# Reading a minibinder interface on a DNA repair methyltransferase

The starting design is a 72-residue minibinder, and its target is methylated-DNA--[protein]-cysteine S-methyltransferase from Eubacteriales. Every structure and binding outcome here is computed rather than measured.

Target sequence: MKKYEDKKVYYHTYNTLFGEMFFASIDEGLCMVSFMDGNIEKQFRWLKKYFREDNIIKKNTEKNIKAYRQLEEYFSGKRKDFDLNIHLLGTTFQKQVWNILGNIKFGKVWTYKAVAEELGDTNKCRAVGGAIGKNPISVIIPCHRVIGSNGKLTGFSAPDGILLKKRLLDLEKKHNL

Starting design: MSVEYEIETDGNGTVYLRFRDADRPVTEPEDVLRLEVEDREEGQDMADHLEYLVSQGVTSLAELFEKLEAEL

The two are predicted to dock like this:
């Protein structure tokens, strides 16, 4: 993965209605939003792929606060869409998958096959599933809206994974007008 | 084109994505390419991208290697 030599990334954590979450941003935008599992070691390991350790700085920035506030509105059912600048870090394939996820509207679900079809390659559901599971910007890029062709909830990479995915889908079902 | 890949660790602990054209026999060194990666997780990320490139019509191992290298 390409690493930045000089770019700083700023992170902070916030308690939300759905649990403690980690937020990280650079000048270009938000690059990571993640549910936490007791500590930030996983989030730091991910950031170290792209940033020098000395440039990973704990700081309460406007970008992180804005993302936190919009997520709190979403968790309380008062927001369906996000107005945030995001900056995706990953392979070109991963970014294409994550961009496609952005087309899945609040309260709707797609199958992994439907996402693969949108990429033009129905034979790569496993690779699509892998990319979805590595979504760096949880909820805002709606990986929770992708389900198995049989309706099963699979592949959510957060603490209490499938349960959290179900909670997010139930929230959206409740507030889908 | 079908691509076969494996993520390998050598005797020095260096991790590679090794890949080849599954439809062709291996008869020369250049028939199997190795891309150095940071760890097995990056190896799998590159393998997923490799398979995506094949699905988009890339049929040259050399071109696949160049495009994967550009991601690193």
């Amino acid at each position: 993965m390409k690493k930045y030599e000089d770019k700083k990334v700023y992170y902070h954590t916030y308690n939300t209605l759905f649990g403690e979450m980690f937020f990280a941003s650079i000048d270009e935008g938000l690059c990571m939003v993640s549910f936490m599992d007791g500590n930030i070691e996983k989030q730091f390991r991910w950031l170290k792929k792209y940033f020098r350790e000395d440039n990973i700085i704990k700081k309460n920035t406007e970008k992180n606060i804005k993302a936190y506030r919009q997520l709190e509105e979403y968790f309380s059912g008062k927001r369906k869409d996000f107005d945030l600048n995001i900056h995706l870090l990953g392979t070109t394939f991963q970014k294409q998958v994550w961009n496609i996820l952005g087309n899945i509207k609040f309260g709707k679900v797609w199958t992994y096959k439907a996402v693969a079809e949108e990429l033009g390659d129905t034979n790569k559901c496993r690779a699509v599933g892998g990319a979805i599971g590595k979504n760096p910007i949880s909820v805002i890029i709606p990986c929770h809206r992708v389900i198995g062709s049989n309706g099963k909830l699979t592949g959510f990479s957060a603490p209490d994974g499938i349960l959290l995915k179900k909670r997010l889908l139930d929230l959206e079902k409740k507030h889908n007008l | 084109m079908s691509v076969e890949y494996e993520i390998e660790t050598d005797g020095n602990g260096t991790v590679y994505l090794r890949f080849r054209d599954a439809d062709r026999p291996v008869t020369e060194p250049e028939d199997v390419l190795r891309l150095e990666v940071e760890d097995r997780e990056e190896g799998q990320d590159m393998a997923d991208h490799l398979e995506y490139l094949v699905s988009q019509g890339v049929t040259s191992l050399a071109e696949l290697f160049e495009k994967l290298e550009a991601e690193l």

The binder meets the target mainly through helix 1. Its E41, D45 and E51 form salt bridges with target K49, K134 and R126, respectively, while D48, H49 and Y52 gather around target F93. Farther along the binder, E71 in helix 2 touches target T91 and T92, and the terminal L72 reaches target K2.

Each step alters the best design so far, and all substitutions are in the binder.

## Step 1: H49→E

Binder H49, in helix 1, rests against target T92 and F93. H49→E makes predicted binding much stronger, and it is carried forward.

The glutamate lies against target T91 and T92 and hydrogen-bonds to the T92 side chain and the backbone of T92 and F93. These residues begin a helix, where exposed backbone NH groups probably suit a carboxylate. Elsewhere, binder E51 gains a salt bridge with target K124, and some contacts with target M1 and Q94 disappear.

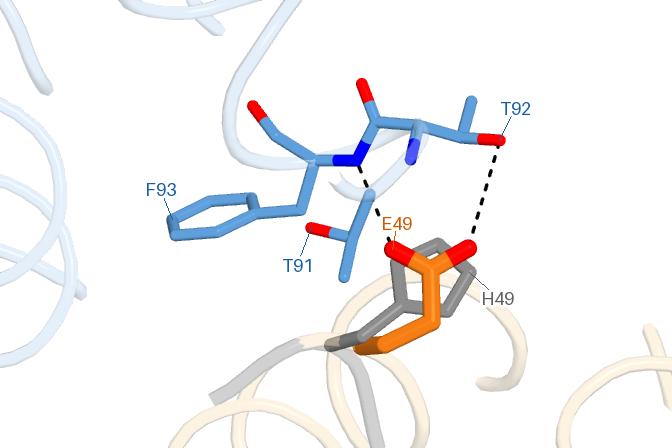
H49→E beside target T91, T92 and F93, with the old side chain gray, the new one orange and target residues blue. Only one of the repeated predictions is pictured each time, with dashes for its possible hydrogen bonds; some don't hold up in repeat predictions, and the text doesn't count them.

## Step 2: E49→F

Binder E49 holds the hydrogen bonds just described. The computed verdict on E49→F is that binding worsens, so glutamate stays.

Phenylalanine touches target T92 and F93, as histidine did, but cannot make those hydrogen bonds. Polar partners seem to matter more here than a ring to fill the space.

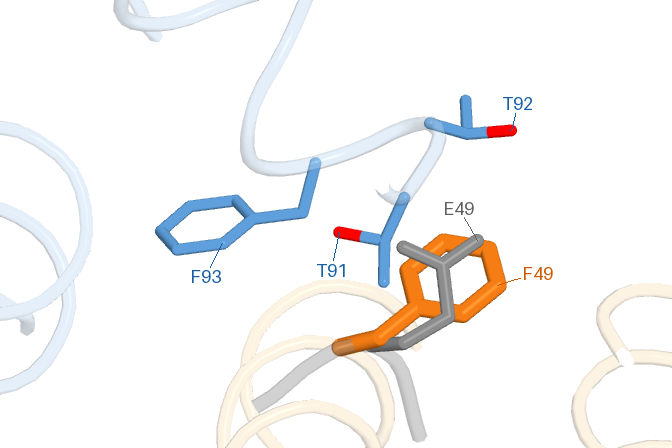
E49→F with target T91, T92 and F93.

## Step 3: D48→E

Binder D48, in helix 1, sits against target F93 and A127 and forms a salt bridge with R126. In the prediction, the binder bearing D48→E falls far short of the best design so far.

Glutamate keeps the F93 contact but loses A127 and R126, and binder E41 loses target K134. The charge is unchanged, so the extra methylene probably puts the carboxylate out of position.

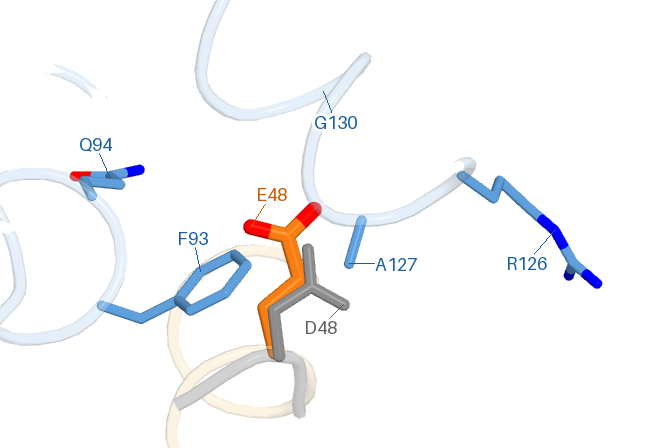
D48→E with target F93, R126 and A127.

## Step 4: E42→D, E51→P and E71→A

In the binder, E42 has no persistent contact, E51 pairs with target K124, and E71 touches target T91 and hydrogen-bonds to T92. The call for E42→D, E51→P and E71→A together is that predicted binding is sharply down.

The variant has no reliable modelled placement on the target. Proline could disrupt helix 1, but the three effects cannot be separated.

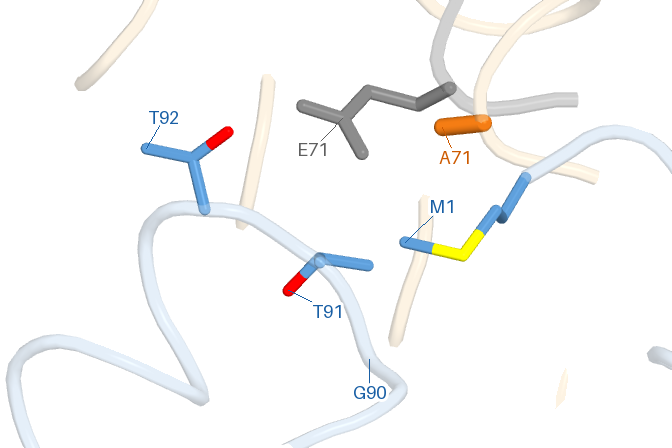
E71→A with target M1, T91 and T92.

## Step 5: D45→E, E49→L and E71→A

Binder D45 forms a salt bridge with target K134, E49 bonds to target T92 and F93, and E71 contacts target T91 and T92. Together, D45→E, E49→L and E71→A are predicted to strongly disfavor binding.

How this variant would dock is uncertain. Leucine cannot supply the hydrogen bonds of E49, a plausible cost after step 2, though either other substitution may contribute.

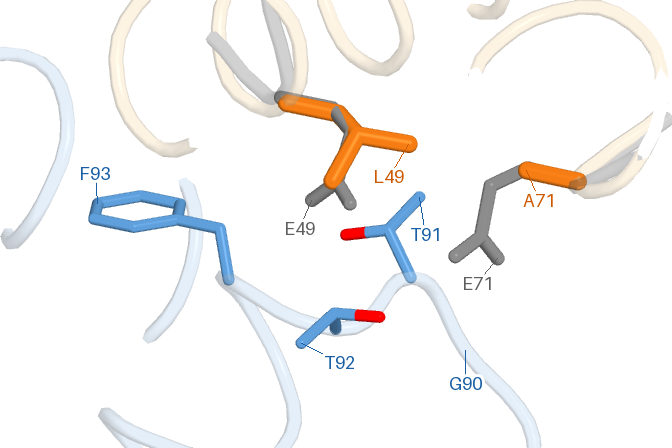
E49→L and E71→A near target T91, T92 and F93, with the variant laid onto the earlier design's pose.

## Step 6: L72→I

Binder L72, just beyond helix 2, makes a backbone-to-backbone hydrogen bond with target K2. With L72→I, predicted binding is about level with the best design so far, and leucine stays.

Isoleucine keeps the same bond. A contact between main chains is presumably indifferent to so modest a side-chain change.

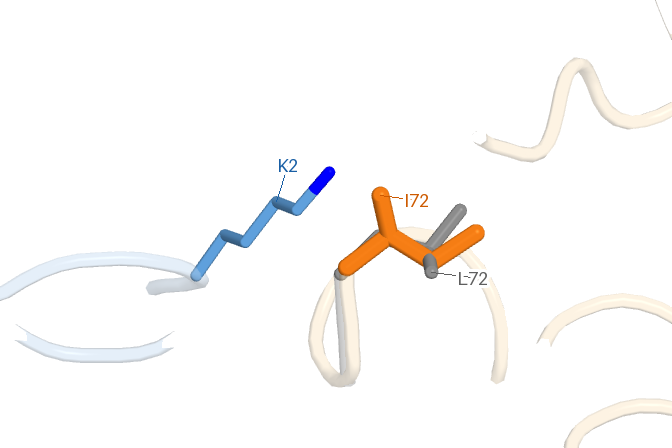
L72→I with target K2.

## Step 7: D48→L

Binder D48 lies against target F93 and A127 while pairing with R126. D48→L makes predicted binding much weaker.

No dependable bound arrangement emerges. Leucine might seem suited to the nonpolar neighbors, but it adds bulk and cannot pair with arginine. Taken with step 3, this suggests that the site needs a side chain both short and acidic.

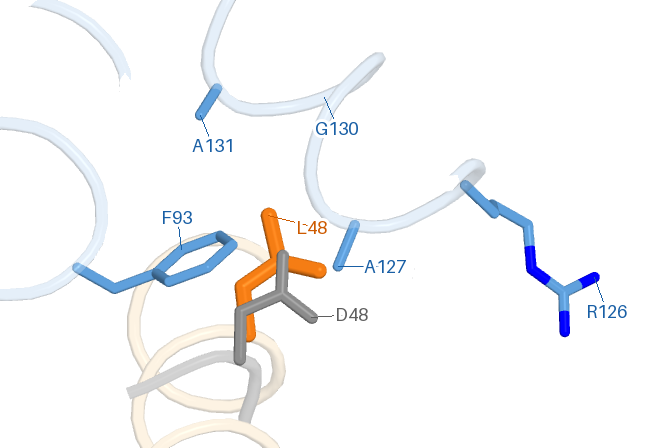
D48→L with target F93, R126 and A127.

## Step 8: M46→I, E49→T and Y52→W

In binder helix 1, M46 grazes target T91, E49 bonds to target T92 and F93, and Y52 leans on target T92, F93 and Q96. The computed verdict on M46→I, E49→T and Y52→W together is that binding worsens greatly.

I46 makes no lasting contact. T49 hydrogen-bonds to target T91 and the F93 backbone but loses T92, while W52 touches target F93, Q96 and L119. The reduced network at position 49 is a possible cause, although this step isolates nothing.

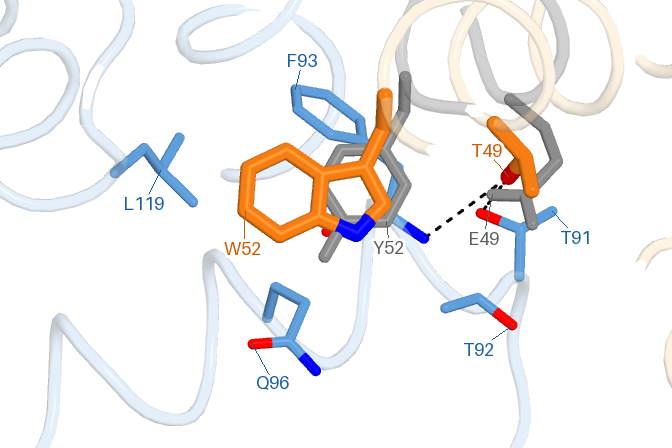
Y52→W and E49→T with target T91, T92, F93, Q96 and L119.

## Step 9: E41→G, D48→L and E71→R

Binder E41 pairs with target K134, D48 pairs with target R126, and E71 contacts target T91 and T92. The binder bearing E41→G, D48→L and E71→R is predicted to do far worse than the best design so far.

Its position on the target is unresolved. D48→L alone had that effect in step 7, so we learn little about the other two substitutions.

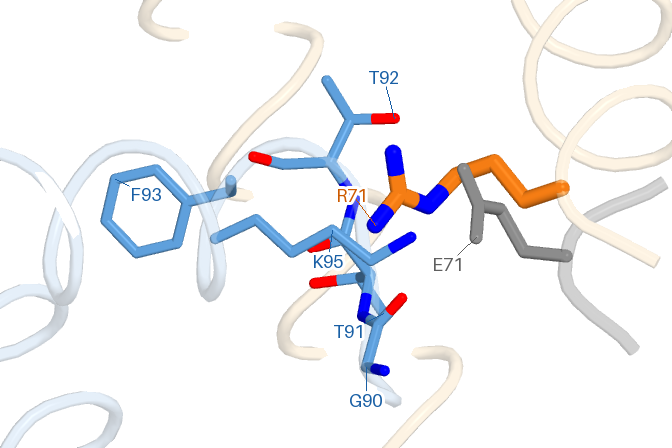
E71→R near target T91, T92 and K95, with the variant laid onto the earlier design's pose.

## Step 10: E51→R

Binder E51, in helix 1, forms a salt bridge with target K124. The call for E51→R is that predicted binding is down.

Arginine puts a positive charge near that lysine, so attraction likely gives way to repulsion. Binder Y52 also loses contact with target Q96.

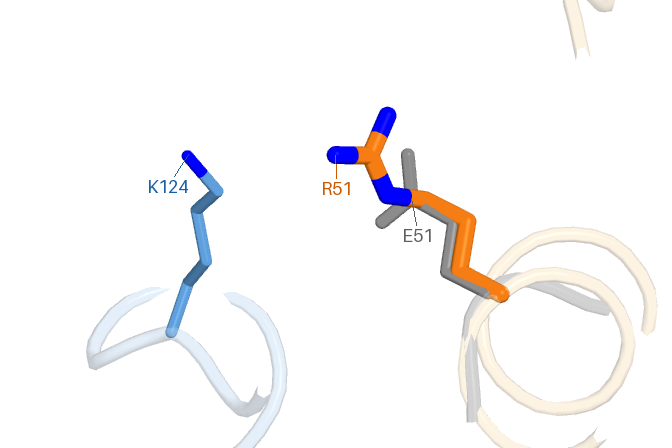
E51→R with target K124.

## Step 11: D45→S

Binder D45, in helix 1, lies against target K134 and pairs with its charge. D45→S, within the binding region, is predicted to disfavor binding.

Serine hydrogen-bonds to target Q94 but gives up K134. The neutral bond apparently does not repay the lost salt bridge.

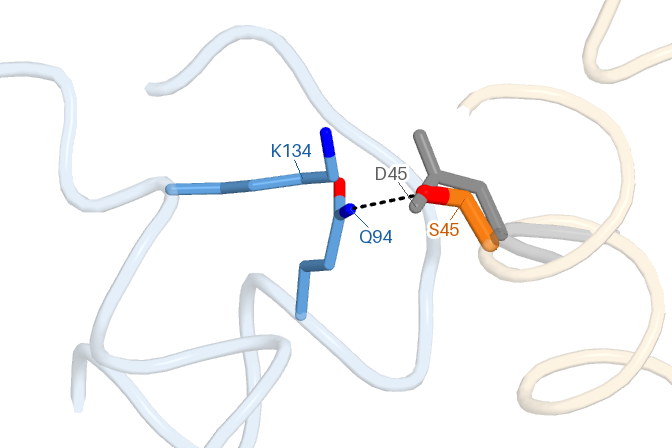
D45→S with target Q94 and K134.

## Step 12: E41→G

Binder E41, a helical turn before D45, also touches target K134 and forms a salt bridge with it. With E41→G, predicted binding is down against the best design so far.

Glycine only brushes the lysine. The lost charge pair is a likely reason, and glycine may also loosen the helix.

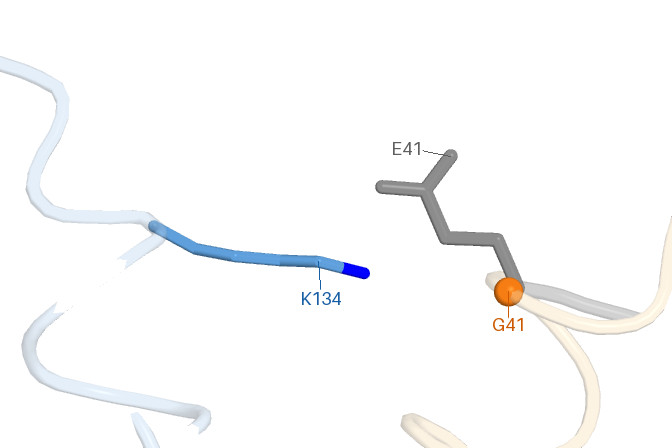
E41→G with target K134.

## Step 13: Y52→W

Binder Y52 rests on target T92, F93 and Q96. On its own, Y52→W makes predicted binding stronger, and it is carried forward.

Tryptophan keeps F93 and Q96 and trades T92 for L119, so its larger ring probably covers this partly nonpolar patch better. Binder E49 gains a hydrogen bond to target T91, while E71 loses its bond to target T92. The loss in step 8 therefore seems to come from the other substitutions or from the combination.

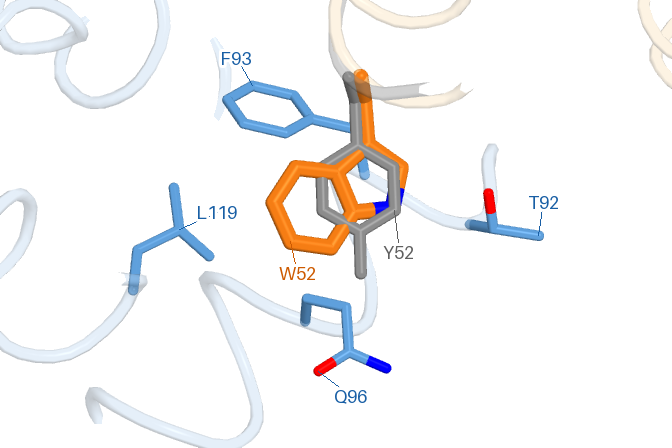
Y52→W with target T92, F93, Q96 and L119.

## Step 14: E51→M

Binder E51 still pairs with target K124. The computed verdict on E51→M is that binding worsens, so glutamate stays.

Methionine hardly reaches the lysine. Since a neutral residue loses ground as the positive one did, the salt bridge itself appears useful, beyond merely avoiding repulsion.

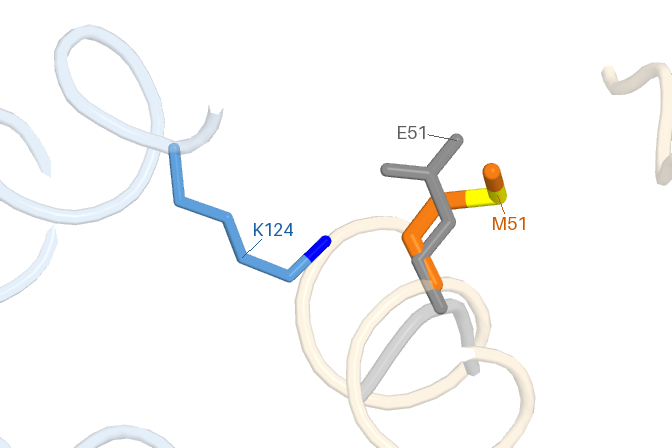
E51→M with target K124.

## Step 15: E63→A, E69→K and E71→L

In binder helix 2, E63 and E69 have no persistent target contacts, and E71 touches target T91. The binder bearing E63→A, E69→K and E71→L is predicted to outperform the best design so far, and all three are kept.

A63 and K69 likewise make no regular contact. L71 retains T91 and adds a backbone-to-backbone hydrogen bond with target K2, while binder E42 regains its bond to the target M1 backbone. These contacts may help, but no single substitution can be credited.

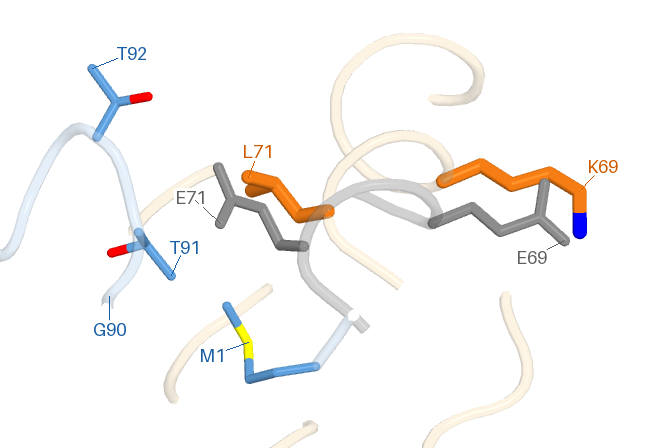
E71→L and E69→K, with target M1, T91 and T92.

## The resulting design

The best design overall carries H49→E, Y52→W, E63→A, E69→K and E71→L. It is predicted to bind far better than the starting design, and its interface is modelled with confidence.

Final sequence: MSVEYEIETDGNGTVYLRFRDADRPVTEPEDVLRLEVEDREEGQDMADELEWLVSQGVTSLAALFEKLKALL

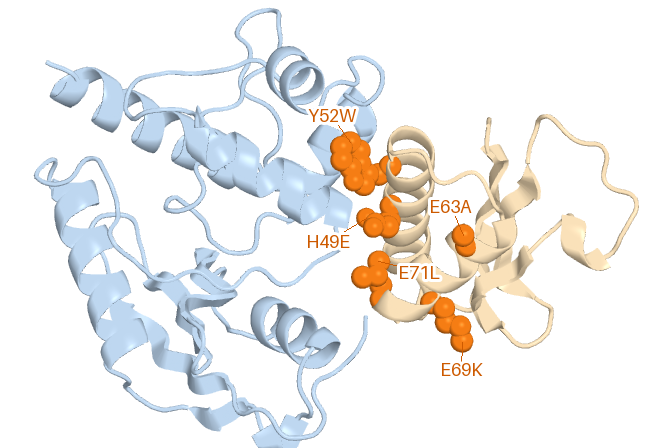
The whole final complex, with the target pale blue, the binder pale orange and side chains that differ from the start as orange spheres.

## What this target wants from a binder

The predictions favor an acidic face on binder helix 1 with a large aromatic residue beside it. At its center, position 49 favors glutamate, which hydrogen-bonds to target T92 and F93, over histidine or phenylalanine. Position 48 favors aspartate, which fits against target F93 and A127 and pairs with R126. Position 52 favors tryptophan over tyrosine, spanning target F93, Q96 and L119.

Around this center, the predictions favor acids facing the target's lysines: binder E41 for K49 and K134, D45 for K134, and E51 for K124. Helix 2 is less clearly defined. Leucine at position 71 is supported only as part of a group, and position 72 accepted leucine or isoleucine about equally where tested.

The changes to avoid, on these predictions, are lengthening position 48 or making it hydrophobic, giving up the hydrogen bonds at position 49, removing the charge at 41, 45 or 51, and placing a positive side chain beside target K124.